Interviewer: How does a binder grip a site where exposed aromatic rings, which favor burial, lie among carboxylates, which need water or a polar partner? That is the problem posed by our target, a nucleotidyltransferase domain protein from the Terrabacteria group.

The target is: MKGGVFMVYSISDLKNLIIPIIKKYKAENAILFGSHARNQATSDSDIDLIVIGGNTFDPTDIFAIAEDLYEQSGKKVDVYEINEINENTPLYFSIMKEGIRLE

The starting nanobody is: EVQLVESGGRLVRTGGSLRLSCAASGSTFSSYDFGWFRQAPGKEREVVALIRRRLGLTWHADFVKGRFTISRDNAKNTVYLQMNSLKPEDTAVYYCAAVRANRSPFYWGQGTQVTVSS

The two are predicted to dock like this:
Amino acid sequence: MKGGVFMVYSISDLKNLIIPIIKKYKAENAILFGSHARNQATSDSDIDLIVIGGNTFDPTDIFAIAEDLYEQSGKKVDVYEINEINENTPLYFSIMKEGIRLE
Amino acid sequence: EVQLVESGGRLVRTGGSLRLSCAASGSTFSSYDFGWFRQAPGKEREVVALIRRRLGLTWHADFVKGRFTISRDNAKNTVYLQMNSLKPEDTAVYYCAAVRANRSPFYWGQGTQVTVSS
């Protein structure tokens, strides 16, 4: 049985979940995107997160962040680092338009 | 449990090119993110490049940017590292790694030796 929450997290719930975990790994900030950012998430939706890691951030820690988030929430979380996102792509523009900075 | 086998490492001259392959088996390839790491003698293993299962995203370390390109072929269950403009500093054992989304630890191959001669 997968350990998981069958409810849709609010943005406030996501902030309370996510901010302490990214700070544990010394990341500067995060941007929520995808269905949760569009207010279109269902109970089966993954959480899509971009970490703004900064100069001291180890980019392989995005996987540890995802694991910690999964263990605390039961939700699948796709975690990316901002430098994976090319500024001249449709994905970049979509994130800039619809992304929610969690601060 | 995904199983990874690297191949393609060999001796090449400075300025040469080489393509490494990582064949994945034993689990669903499309559910994994992949990376190439390397370890030179007496040094810690370091990340070279990452490729994600979604969105076509890749990341490359600054020391290989513009020279190395990671890619994946989901039909062949294979991850590649195209290595151009090779330098003696690129000499290392190169390891393929797989990470299932939301899970740690990494799954590692046995590595393939790349040696770049001056």
């Amino acid at each position: 049985m997968k350990g998981g929450v069958f409810m849709v997290y609010s943005i406030s719930d996501l902030k309370n979940l996510i901010i302490p975990i990214i700070k544990k790994y010394k990341a500067e900030n995060a941007i929520l995107f995808g269905s949760h950012a569009r207010n279109q998430a269902t109970s089966d939706s993954d959480i899509d997160l971009i970490v703004i890691g900064g100069n001291t951030f180890d980019p392989t820690d995005i996987f540890a962040i995802a694991e910690d988030l999964y263990e605390q929430s039961g939700k699948k979380v796709d975690v990316y680092e901002i430098n994976e996102i090319n500024e001249n792509t449709p994905l970049y523009f979509s994130i800039m338009k619809e992304g929610i900075r969690l601060e | 449990e995904v199983q990874l086998v690297e191949s393609g490492g060999r001796l090449v001259r400075t300025g040469g090119s080489l393509r490494l392959s990582c064949a994945a088996s034993g689990s669903t390839f499309s559910s994994y993110d992949f990376g190439w790491f390397r370890q030179a003698p007496g040094k810690e293993r370091e990340v070279v490049a990452l490729i994600r299962r979604r969105l076509g995203l890749t990341w490359h370390a600054d020391f290989v940017k513009g020279r190395f390109t990671i890619s994946r072929d989901n039909a062949k269950n294979t991850v590649y590292l195209q290595m151009n403009s090779l330098k003696p500093e690129d000499t290392a054992v190169y390891y393929c790694a797989a990470v299932r989304a939301n899970r740690s630890p990494f799954y590692w191959g046995q590595g393939t030796q790349v040696t770049v001669s001056s």

Designer: Numbering each chain sequentially, the nanobody's CDR2 loop points arginines at the target's Asp78 and Glu84, while all three CDRs gather around its helical Phe63. Every structure and change in binding here is computed rather than measured.

Interviewer: What happens with the nanobody mutations arginine 54 to lysine and valine 99 to threonine?

Designer: Predicted binding is weaker. In CDR2, Lys54 keeps the salt bridge to target Asp78, trades Asp48 for Asp46 and loses the hydrogen bond to Tyr80. In CDR3, Thr99 still meets target Phe63, though with a more polar surface. Either could be responsible.

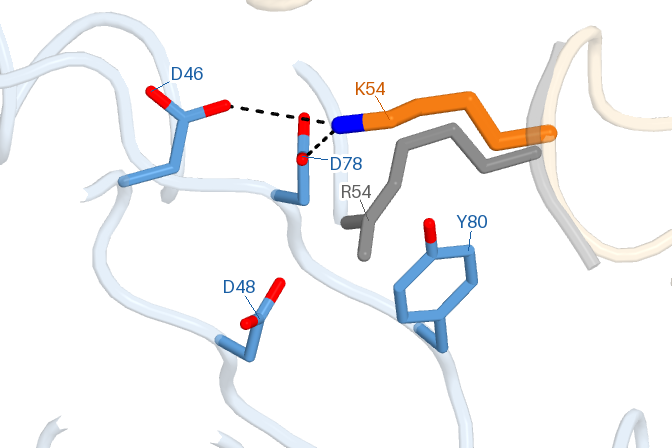
Arginine 54 to lysine, with the old side chain gray, the new one orange, and target Asp46, Asp48, Asp78 and Tyr80 blue. Each close-up shows one of several predicted models, with close polar atoms joined by dashes; the text counts only contacts that most of the models share.

Interviewer: And arginine 52 to glutamate with arginine 54 to tyrosine?

Designer: This mutant is predicted to bind far worse, with no reliable placement. The arginines pair with target Glu84, Asp48 and Asp78, so removing both positive charges and adding a negative one probably turns attraction into repulsion.

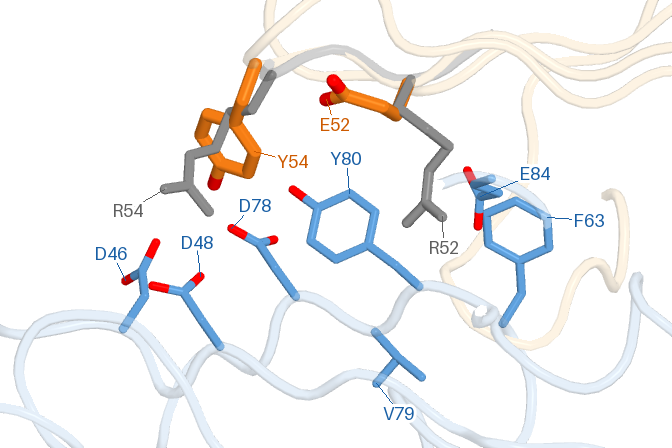
Arginine 52 to glutamate and arginine 54 to tyrosine, overlaid on the earlier pose near target Asp78 and Glu84.

Interviewer: What about tryptophan 59 to valine and arginine 103 to alanine?

Designer: Predicted affinity is much lower, and the pose is uncertain. Trp59 in CDR2 originally covers target Pro59 and Asn83, while Arg103 in CDR3 rests on target Tyr70. The shorter replacements presumably bury less surface.

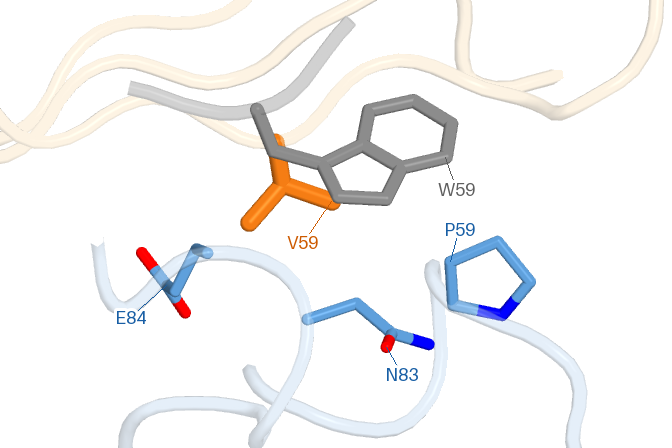
Tryptophan 59 to valine, beside target Pro59, Asn83 and Glu84.

Interviewer: Aspartate 33 to tryptophan, with arginine 52 to methionine?

Designer: That is predicted to be very harmful, leaving no dependable pose. Methionine cannot reproduce Arg52's salt bridge to target Glu84 or its hydrogen bond to the Val79 backbone. Tryptophan may also crowd the spot where CDR1 meets target Phe63.

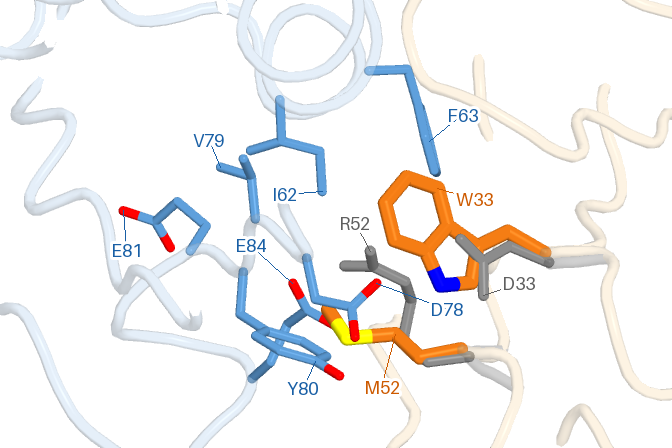
Aspartate 33 to tryptophan and arginine 52 to methionine, overlaid on the earlier pose near target Phe63 and Glu84.

Interviewer: How about arginine 54 to glycine, valine 99 to asparagine and asparagine 102 to glycine?

Designer: Predicted binding is far weaker, and the arrangement is unclear. The discarded side chains engage target Asp78, Phe63 and Val77 respectively, and glycines may also loosen the loops. The starting design remains the best so far.

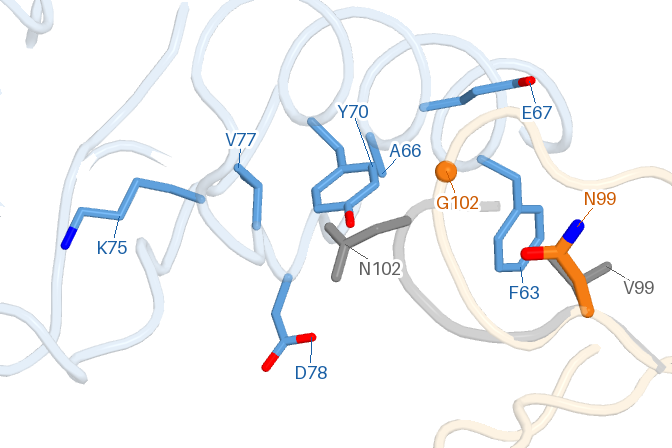
Valine 99 to asparagine and asparagine 102 to glycine, overlaid on the earlier pose near target Phe63 and Val77.

Interviewer: And leucine 55 to tyrosine with leucine 57 to alanine?

Designer: Predicted affinity is much higher, making this the best design so far. In CDR2, Tyr55 keeps leucine's contacts with target Tyr80 and Leu91, while Ala57 keeps target Tyr80 and Glu84 but releases Ile85 and Leu91. Binder Arg54 loses its hydrogen bond to target Tyr80. The contacts alone don't explain the gain; perhaps a ring with a small neighbor fits more comfortably.

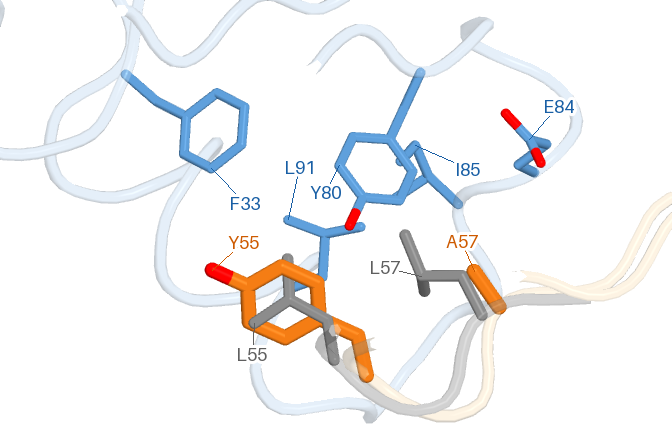
Leucine 55 to tyrosine and leucine 57 to alanine, beside target Tyr80, Glu84 and Leu91.

Interviewer: From there, tyrosine 55 to asparagine and asparagine 102 to proline?

Designer: The pair is predicted to be very harmful. Asn55 hydrogen-bonds to target Tyr80 instead of lying against it. Pro102 touches target Glu67 and Tyr70 but cannot donate asparagine's hydrogen bond to the backbone of Val77, a strand residue. Either loss could matter.

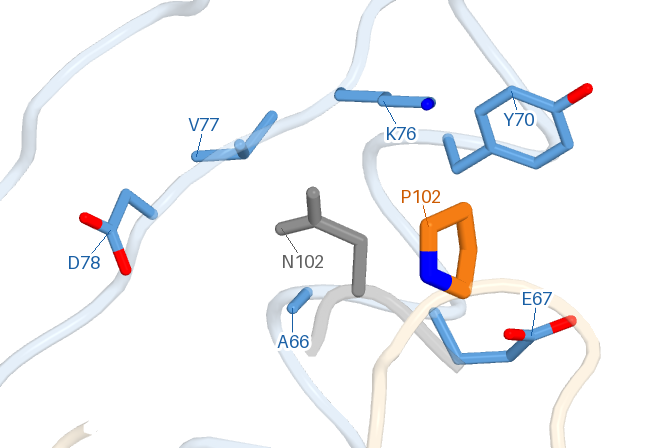
Asparagine 102 to proline, beside target Glu67, Tyr70 and Val77.

Interviewer: Leucine 50 to tyrosine, arginine 54 to lysine and asparagine 102 to tyrosine?

Designer: The mutant is predicted to bind worse. Tyr50 gains a hydrogen bond to target Glu84 but leaves Phe63, Lys54 lacks the bridge to target Asp48, and Tyr102 bonds to target Asp78 instead of the Val77 backbone. The new bonds apparently don't repay the losses.

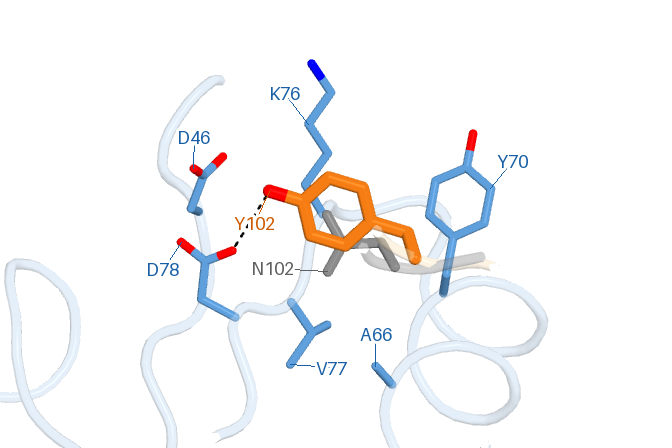
Asparagine 102 to tyrosine, beside target Lys76, Val77 and Asp78.

Interviewer: What about alanine 57 to leucine with asparagine 102 to tryptophan?

Designer: Predicted binding is much weaker. Leu57 regains target Ile85 and Leu91, and Trp102 spreads across the target's helix and strand. However, the hydrogen bond to target Val77 disappears, as does binder Arg53's bridge to target Asp78. Added bulk seems a poor substitute.

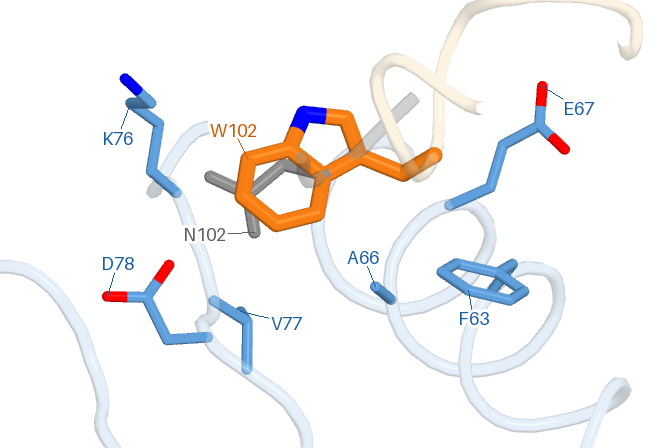
Asparagine 102 to tryptophan, beside target Ala66, Glu67, Lys76 and Val77.

Interviewer: Threonine 58 to valine and phenylalanine 106 to asparagine?

Designer: Predicted affinity is lower. Binder position 58 only grazes the target either way. The likelier cause is in CDR3, where Phe106 leans on target Phe63 and Asn106 finds no lasting contact.

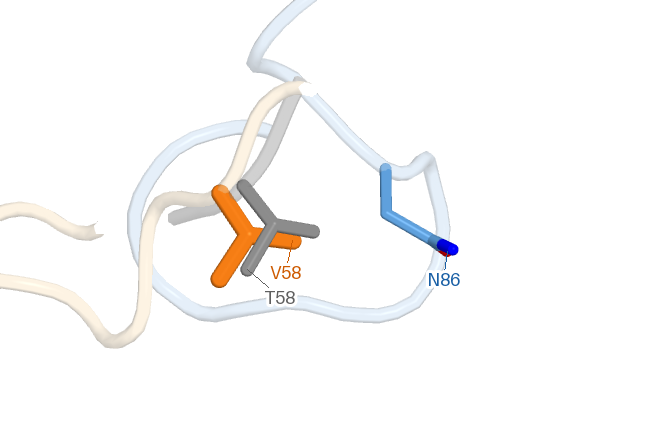
Threonine 58 to valine, beside target Asn86.

Interviewer: And aspartate 33 to glutamate, alanine 57 to valine and arginine 103 to tyrosine?

Designer: Together they are predicted to be helpful, and all carry forward. Glu33 still meets target Phe63, Val57 target Tyr80 and Glu84, and Tyr103 target Tyr70, without arginine's hydrogen bond. Binder Asn102 and Ser104 gain packing against the target helix, which may outweigh the salt bridges lost by binder Arg53 and Arg54.

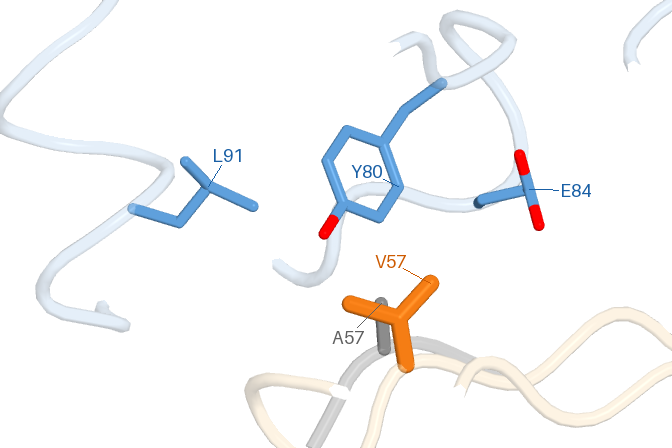
Alanine 57 to valine, beside target Tyr80, Glu84 and Leu91.

Interviewer: Arginine 52 to phenylalanine with tryptophan 59 to leucine?

Designer: This is predicted to bind far worse, without a trustworthy pose. Phenylalanine offers nothing polar to target Val79 or Glu84, and leucine probably covers target Pro59 less fully than tryptophan does.

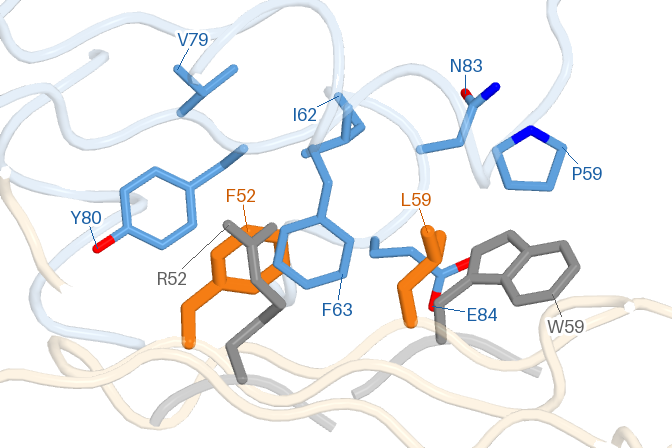
Arginine 52 to phenylalanine and tryptophan 59 to leucine, beside target Pro59, Val79 and Glu84.

Interviewer: What about valine 57 to alanine and tyrosine 103 to threonine?

Designer: Predicted binding is stronger, so this becomes the best design so far. Ala57 touches the same residues as valine, while Thr103 gives up target Tyr70 and merely brushes the helix. These contacts don't account for the improvement.

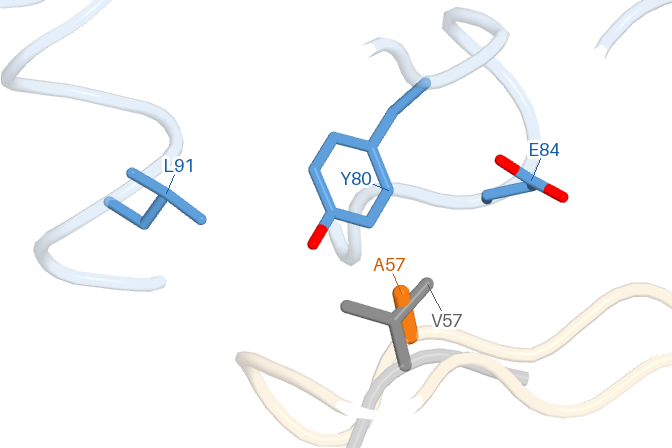
Valine 57 to alanine, beside target Tyr80, Glu84 and Leu91.

Interviewer: Tyrosine 55 to methionine and alanine 57 to arginine?

Designer: Predicted affinity is far lower, with no clear docking position. Arginine might seem suited to target Glu84, but may be too large here, and methionine removes the ring lying against target Tyr80 and Leu91.

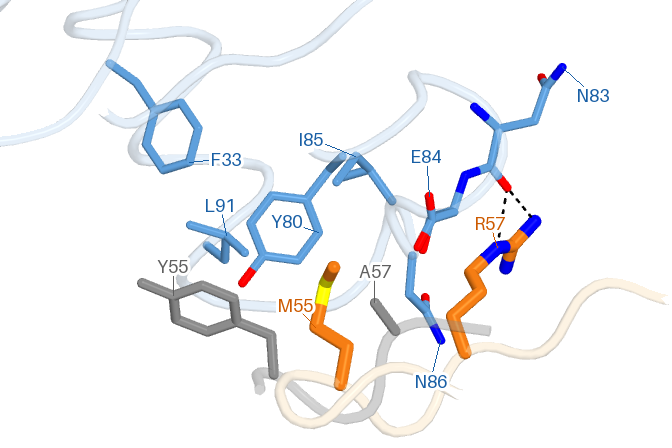
Tyrosine 55 to methionine and alanine 57 to arginine, beside target Tyr80, Glu84 and Leu91.

Interviewer: And tryptophan 59 to tyrosine with serine 104 to tyrosine?

Designer: They are predicted to be very harmful. Tyr59 still meets target Pro59, but Tyr104 loses serine's hydrogen bonds to target Glu67 and its contacts with Phe63 and Ala64. Binder Asn102 also loses its bond to target Val77, suggesting that the ring displaces CDR3.

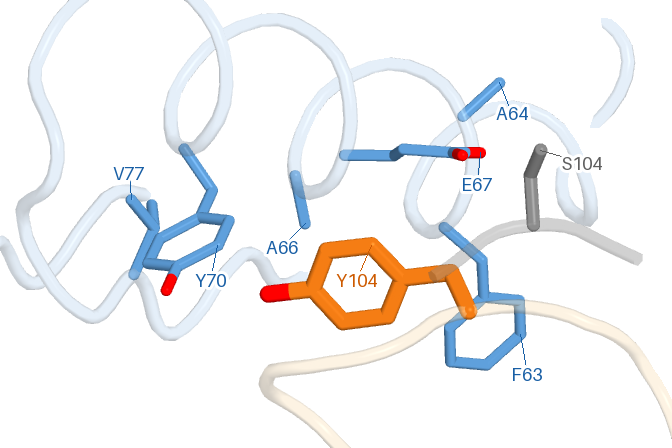
Serine 104 to tyrosine, beside target Phe63, Ala64 and Glu67.

Interviewer: Asparagine 102 to glutamine and phenylalanine 106 to proline?

Designer: The mutant is predicted to bind much worse. Gln102 still touches target Tyr70, but its longer side chain misses the Val77 backbone. Pro106 gives up phenylalanine's contacts with target Thr60 and Phe63. Both may contribute.

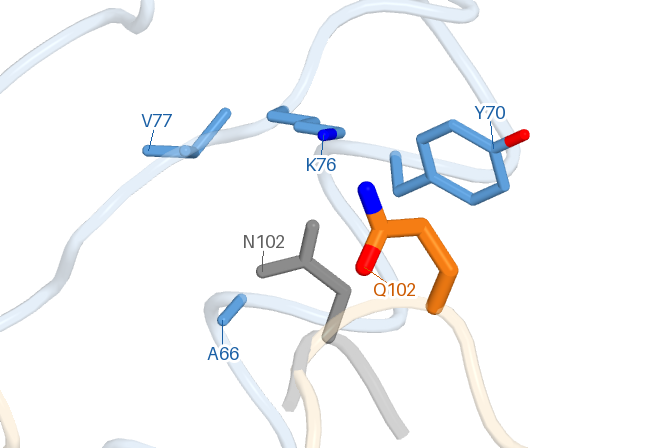
Asparagine 102 to glutamine, beside target Tyr70 and Val77.

Interviewer: Which design is best overall?

Designer: The one combining aspartate 33 to glutamate, leucine 55 to tyrosine, leucine 57 to alanine and arginine 103 to threonine. It is predicted to bind far better than the start, with a confidently modelled interface.

Its sequence is: EVQLVESGGRLVRTGGSLRLSCAASGSTFSSYEFGWFRQAPGKEREVVALIRRRYGATWHADFVKGRFTISRDNAKNTVYLQMNSLKPEDTAVYYCAAVRANTSPFYWGQGTQVTVSS

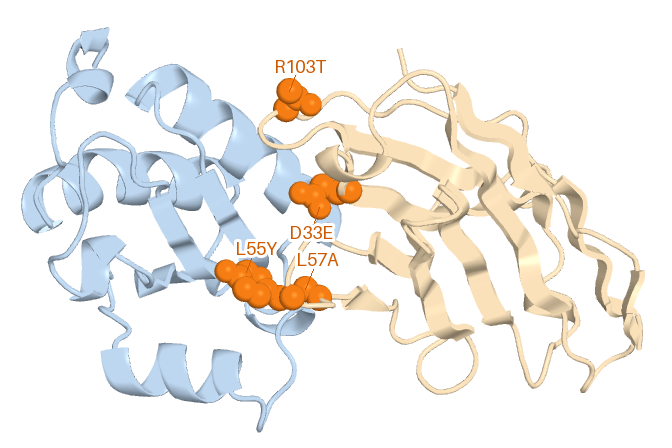
The whole final complex, with the target pale blue, the binder pale orange and the mutated side chains as orange spheres.

Interviewer: So what does this target want from a binder?

Designer: Since the mutations come in groups, individual roles are inferences. The predictions favor surrounding target Phe63 with the binder's hydrophobic Leu50, Val99 and Phe106, alongside Glu33. Binder Trp59 covers target Pro59, and framework Phe37 and Val47 meet target Thr60.

They favor arginines at binder positions 52, 53 and 54 facing target Glu84 and Asp78, and an aromatic residue at binder position 55 with a small one at 57, both against target Tyr80. In CDR3, they favor short hydrogen-bonding side chains: Asn102 for the target's Val77 backbone and Ser104 for its Glu67. Binder position 103 seems to need little contact.

The predictions argue against replacing the binder's Arg52, Arg54 or Asn102, removing its rings at 55, 59 or 106, and putting bulky side chains at 57 or 104.